The target was an Actinomycetota protein containing an integration host factor-like helix-two turn-helix domain. Its site comprised helical surfaces and a connecting loop, where aliphatic side chains lay among charged and amide groups.

Target sequence: MAVPVLTNEQRIAASAKAVEVRIKRAALRRQLKESQISFNDVLAVAESDDIVSGMRVVTILESLPGIGKVKAATLMETCEIAFSRRMKGLGTTQAQKLRIALNGRAS

The binder was an antibody Fv, numbered here sequentially along each chain.

Starting sequences: VH: QVQLVQSGAEVKKPGASVKVSCKAFGYTFTKYAIHWVRQAPGQGLEWVGWILLISGNTNYAQKFQGRVTMTRDTSISTAYMELSRLRSDDTAVYYCARDKGLFSTSNYFDYWGQGTMVTVSS VL: DIQMTQSPSSVSASVGDRVTIACRASQSIDNSLNWYQQRPGKAPQLLIYAANKLESGVPSRFSGSGSGTDFTLTINSLQPEDFATYYCQQLHIKTGTFGGGTKLEIK

At the outset, heavy Leu102 and Phe103 in CDR-H3 lay against a patch around target Val45. CDR-H2 gathered around target Asp41, and light CDR-L3 met target Glu34, Ser35 and Gln36. All structures and outcomes were computed rather than measured, with each effect reflecting a model's assessment of a predicted interface.

## Step 1: An acid in CDR-H3

Heavy p.Thr105Asp greatly underperformed the starting design in silico. The threonine had only grazed target Ala27 and Arg30, yet the variant could not be placed confidently on the target. Such slight contacts did not explain the loss.

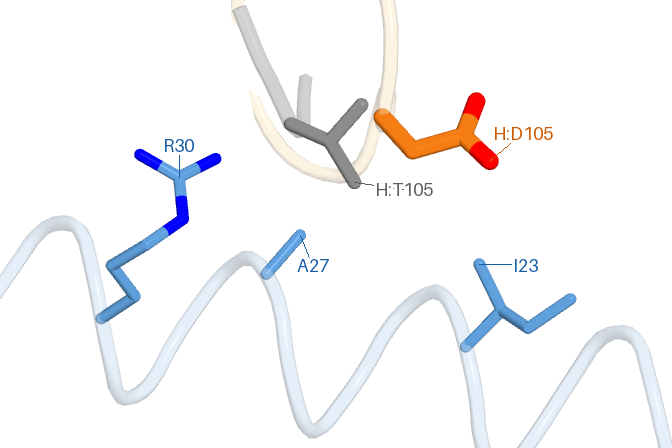
Heavy p.Thr105Asp, with the old side chain gray, the new one orange, and target Ile23, Ala27 and Arg30 blue. Here and below, any dashes link polar atoms that lie close in one sampled model; the text counts only contacts that most of the models share.

## Step 2: Nonpolar exchanges

Heavy p.Leu52Val + p.Ile54Pro + p.Gly101Ala + p.Phe103Leu underperformed the start by a wide margin in silico. Heavy Leu52 had rested on target Asp41, heavy Ile54 on target Val45, and heavy Phe103 among target Lys24, Val45, Asp49 and Val52. The backbones of heavy Gly101 and Phe103 had hydrogen-bonded to target Gln31. No reliable pose remained, perhaps through lost packing or altered loop shape.

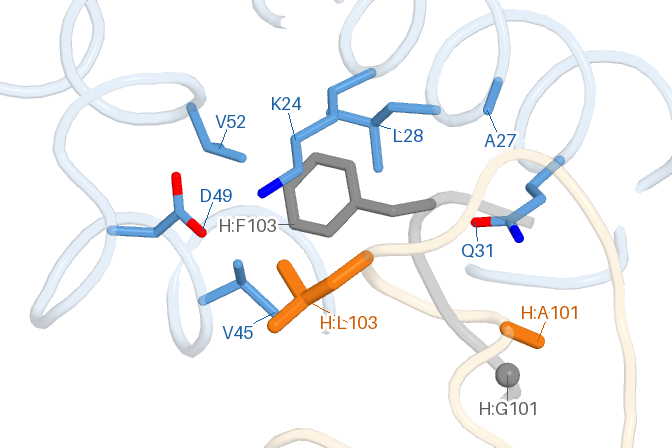
Heavy p.Gly101Ala + p.Phe103Leu beside target Lys24, Gln31, Val45 and Val52.

## Step 3: Amide to hydroxyl

Heavy p.Asn57Ser outperformed the start in silico and became the running best. Asparagine had hydrogen-bonded to target Ser38 and Asp41 while pressing against the latter. Serine kept only the bond to target Asp41, suggesting that a compact hydroxyl suited this carboxylate better than a bulkier amide with more contacts.

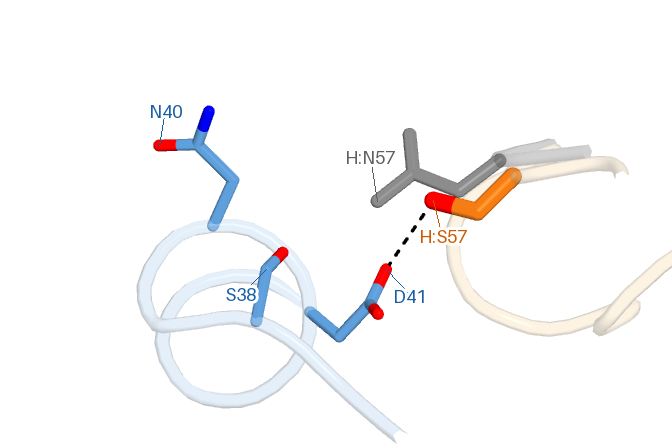
Heavy p.Asn57Ser with target Ser38, Asn40 and Asp41.

## Step 4: Size and polarity

In silico, heavy p.Leu52Val + p.Ile54Lys + p.Phe103Tyr fell far below the running best. Heavy Ile54 had covered target Ala44 and Val45, while the ring of heavy Phe103 had reached target Leu28 and Val52. Bringing a charge and a hydroxyl to these nonpolar surfaces may have been costly, but the variant had no dependable pose in which to check this.

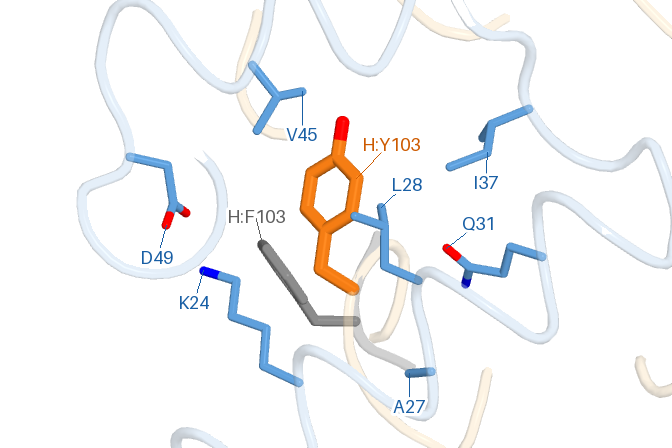
Heavy p.Phe103Tyr among target Lys24, Leu28, Ile37 and Val45.

## Step 5: Two serines and two aliphatic residues

Heavy p.Ser55Ile + p.Ser57Gly + p.Leu102Ile + light p.Ile93Val underperformed severely in silico, leaving the complex uncertain. Both serines had hydrogen-bonded to target Asp41, which neither replacement could do through a side chain. That was a plausible cause, although the packing of heavy Leu102 on target Ile37 and Val45 could also have suffered.

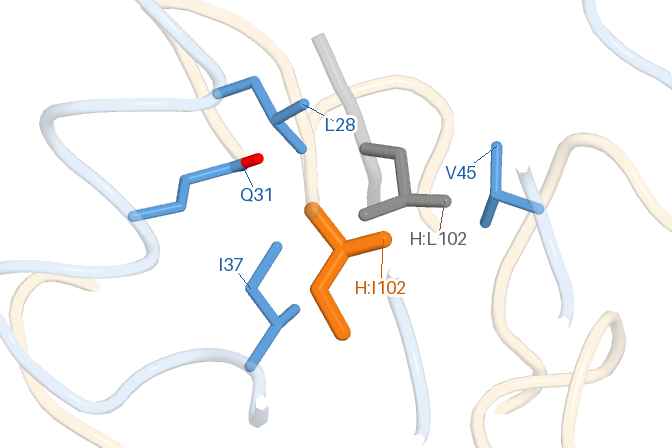
Heavy p.Leu102Ile overlaid on the earlier design's pose, with target Leu28, Gln31, Ile37 and Val45.

## Step 6: Branching and a lysine

Heavy p.Leu52Ile + p.Gly101Lys + p.Leu102Val + light p.His92Val substantially underperformed in silico. Valine could not supply the hydrogen bond from light His92 to target Glu34, and lysine added bulk where the backbone of heavy Gly101 had bonded to target Gln31. Without a trustworthy pose, these possibilities could not be separated from the two leucine mutations.

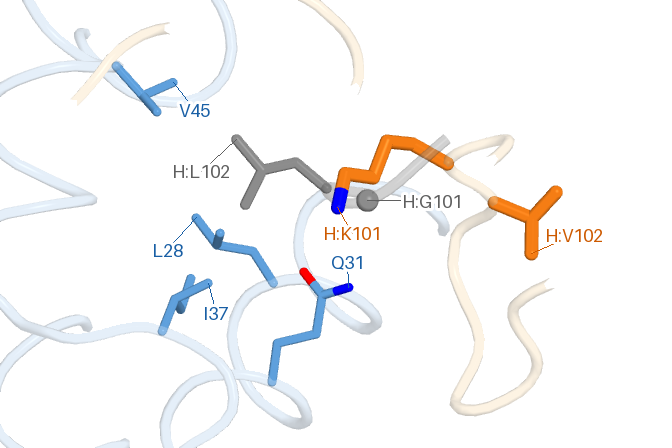
Heavy p.Gly101Lys + p.Leu102Val overlaid on the earlier design's pose, near target Gln31, Ile37 and Val45.

## Step 7: Redistributing aromatic rings

The combination heavy p.Trp50Leu + p.Phe103Met + p.Ser104Phe fared much worse in silico and yielded no convincing complex. Heavy Trp50 had only brushed target Gln36, and heavy Ser104 had skimmed target Ala27 and Gln31. The well-packed heavy Phe103 was therefore the likeliest loss, though it was not mutated alone.

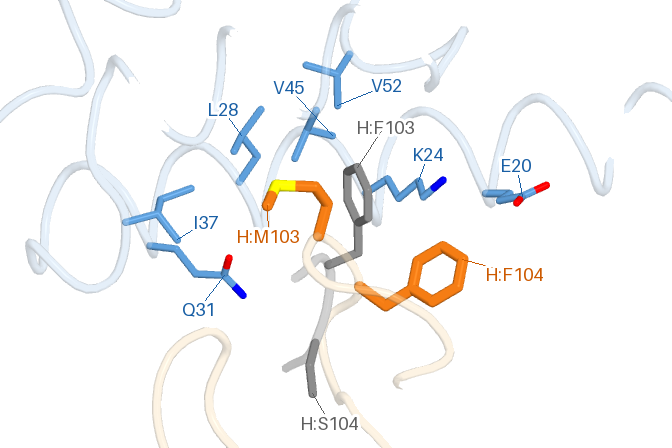
Heavy p.Phe103Met + p.Ser104Phe with target Glu20, Lys24, Leu28 and Val52.

## Step 8: One carbon fewer

Heavy p.Ile54Val roughly matched the running best in silico and was not adopted at this step. Valine covered target Ala44 and Val45 as isoleucine had, although heavy Phe103 lost its packing on target Leu28. Either branched side chain appeared adequate for this small nonpolar patch.

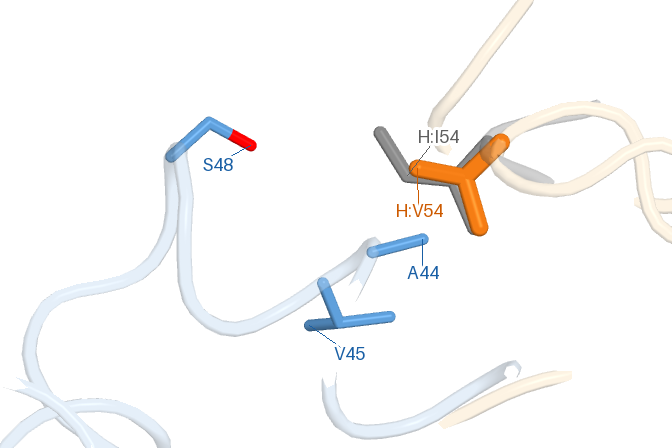
Heavy p.Ile54Val facing target Ala44, Val45 and Ser48.

## Step 9: Proline, glycine and serines

Heavy p.Leu53Pro + p.Ile54Ser + p.Leu102Gly + light p.Gly96Ser underperformed sharply in silico, with no credible placement. Heavy Ile54 and Leu102 had both packed against target Val45, so shrinking them probably uncovered hydrophobic surface. The other two positions had lacked steady target contacts but might have influenced loop shape.

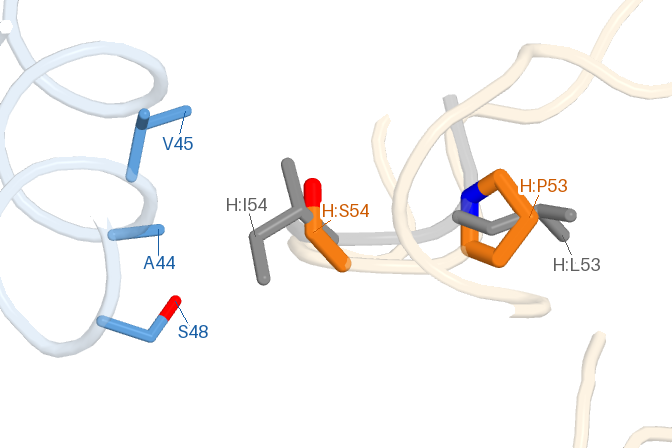
Heavy p.Leu53Pro + p.Ile54Ser overlaid on the earlier design's pose, beside target Ala44, Val45 and Ser48.

## Step 10: Leucine to aspartate

On its own, heavy p.Leu102Asp greatly underperformed in silico. Leucine had nestled against target Ile37 and Val45, whereas the aspartate variant had no reliable pose. A carboxylate there would presumably have had to shed water without gaining a polar partner.

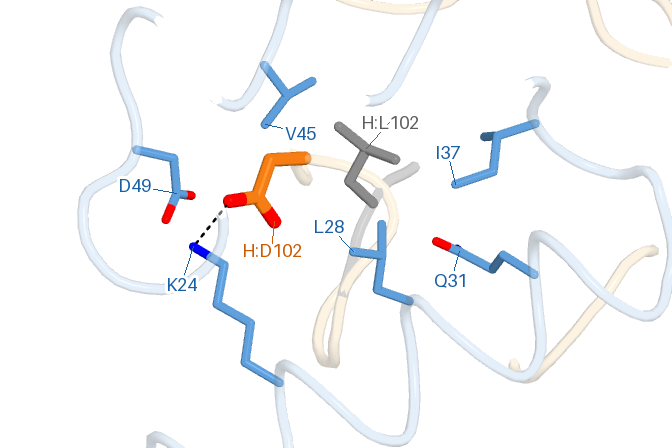
Heavy p.Leu102Asp with target Leu28, Ile37, Val45 and Asp49.

## Step 11: Opposite charges, a valine and a ring

Heavy p.Ile54Val + p.Thr105Asp + p.Asn107Arg + light p.Leu91Phe outperformed the running best in silico, and all four mutations were carried forward. Heavy Val54 retained the packing on target Ala44 and Val45. The other positions had made no steady contact, but now heavy Arg107 hydrogen-bonded to target Gln36, light Phe91 grazed the same residue, and heavy Asp105 lightly met target Ile23 and Arg30.

Meanwhile, the backbone bonds to target Gln31 disappeared, and heavy Leu102 stopped packing on target Ile37, suggesting that CDR-H3 had resettled. No single mutation could be credited. The aspartate that was so costly in step 1 evidently depended on its sequence context.

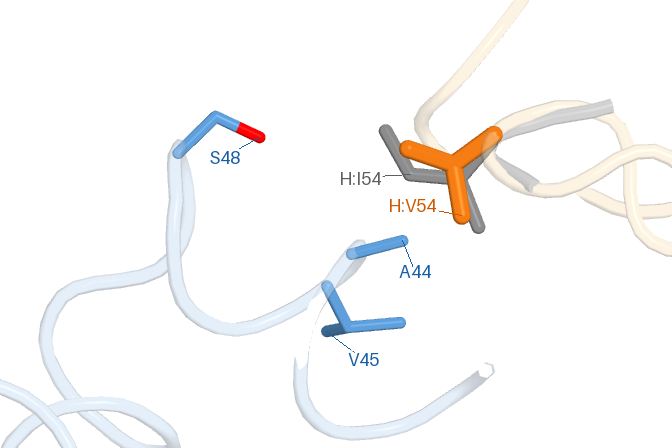
Heavy p.Ile54Val alongside target Ala44, Val45 and Ser48.

## Step 12: Glutamates and a glutamine

With heavy p.Asp99Glu + p.Gly101Glu + p.Arg107Gln, the design outperformed the running best in silico and replaced it. Heavy Gln107 preserved the hydrogen bond to target Gln36, which thus needed no positive charge. Heavy position 99 still had no steady contact, and heavy Glu101 came near target Glu20, a normally repulsive pairing.

The benefit may have been indirect. New packing appeared between heavy Trp50 and target Ile37, heavy Phe103 and target Val52, and light Lys94 and target Gln36.

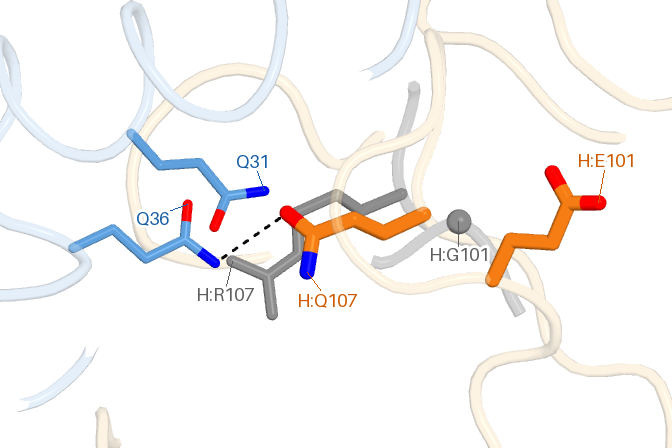
Heavy p.Gly101Glu + p.Arg107Gln with target Gln31 and Gln36.

## Step 13: An amide, a proline and an acid

Heavy p.Ser57Asn + p.Leu102Pro + light p.His92Asp trailed far behind in silico and could not be positioned with confidence. By then heavy Leu102 had only skimmed target Lys24, as light His92 had target Arg30, so their contacts explained little. Undoing step 3 beside target Asp41 may have contributed, as may a proline constraining the backbone next to heavy Phe103.

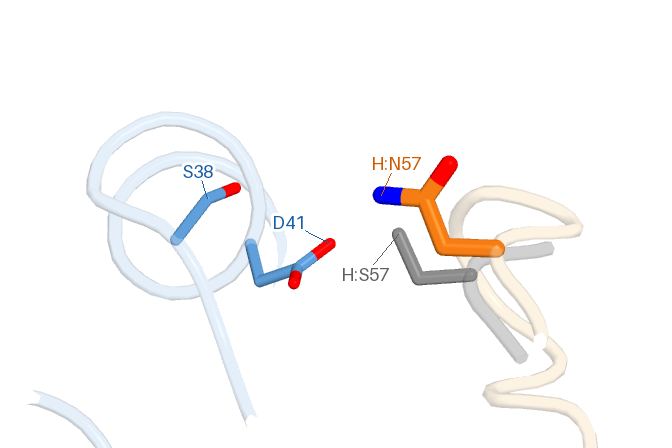
Heavy p.Ser57Asn overlaid on the earlier design's pose, near target Ser38 and Asp41.

## Step 14: Earlier residues and a longer acid

Heavy p.Val54Ile + p.Asp105Glu + p.Gln107Arg + light p.Phe91Leu underperformed in silico and was set aside. Heavy Ile54 added packing on target Val45, heavy Glu105 stayed against target Ile23, and heavy Arg107 both bonded to and leaned on target Gln36. Light Leu91 made no steady contact.

The like-charge pairing at target Glu20 vanished, but so did the packing of heavy Trp50 on target Ile37 and a hydrogen bond from heavy Asn59 to the backbone of target Gln36. These losses along the target's loop may have outweighed the gains.

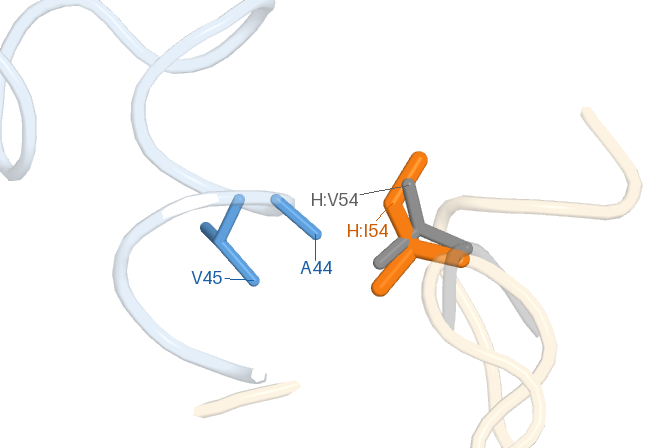
Heavy p.Val54Ile opposite target Ala44 and Val45.

## Step 15: Arginines and smaller side chains

In silico, heavy p.Lys31Arg + p.Asn59Arg + p.Phe103Gly + light p.Ile93Thr underperformed by a large margin, with no dependable pose. Glycine removed a ring that had lain among target Lys24, Leu28, Gln31, Ile37, Val45 and Val52, probably the largest cost. The bond from heavy Asn59 to target Gln36 and the packing of light Ile93 on target Glu34 were also at stake.

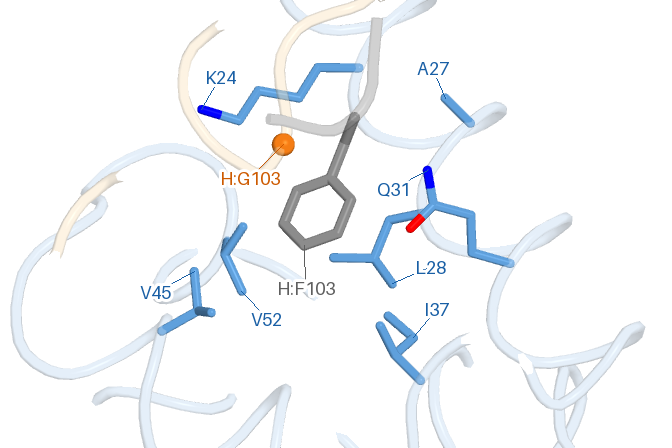
Heavy p.Phe103Gly overlaid on the earlier design's pose, among target Lys24, Leu28, Ile37, Val45 and Val52.

## The final design

The design from step 12 was the best overall, far outperforming the start in silico with a confidently predicted interface. It carried heavy p.Ile54Val + p.Asn57Ser + p.Asp99Glu + p.Gly101Glu + p.Thr105Asp + p.Asn107Gln + light p.Leu91Phe.

Final sequences: VH: QVQLVQSGAEVKKPGASVKVSCKAFGYTFTKYAIHWVRQAPGQGLEWVGWILLVSGSTNYAQKFQGRVTMTRDTSISTAYMELSRLRSDDTAVYYCAREKELFSDSQYFDYWGQGTMVTVSS VL: DIQMTQSPSSVSASVGDRVTIACRASQSIDNSLNWYQQRPGKAPQLLIYAANKLESGVPSRFSGSGSGTDFTLTINSLQPEDFATYYCQQFHIKTGTFGGGTKLEIK

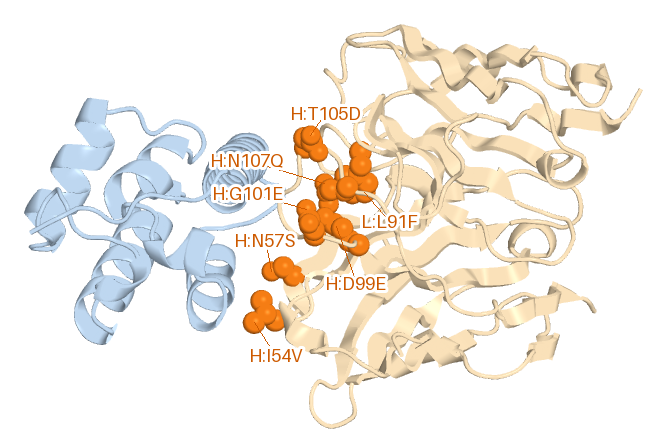
The final complex, with the target pale blue, the binder pale orange, and side chains differing from the start as orange spheres.

The predictions favored phenylalanine at heavy 103 against the target's helices, although it was only ever replaced alongside other mutations. They also favored valine or isoleucine at heavy 54 over target Ala44, and small hydroxyls at heavy 55 and 57 bonding to target Asp41, with heavy Leu52 packed alongside. Around target Gln36 and Ile37, the preferred design combined neutral amides at heavy 59 and 107 with packing from heavy Trp50 and light Lys94, while light Ile93 covered target Glu34.

The predictions argued against aspartate in place of heavy Leu102 and, less directly, against prolines in the contacting loops or loss of the paired serines. Aspartate at heavy 105 was favored only in combination with other mutations.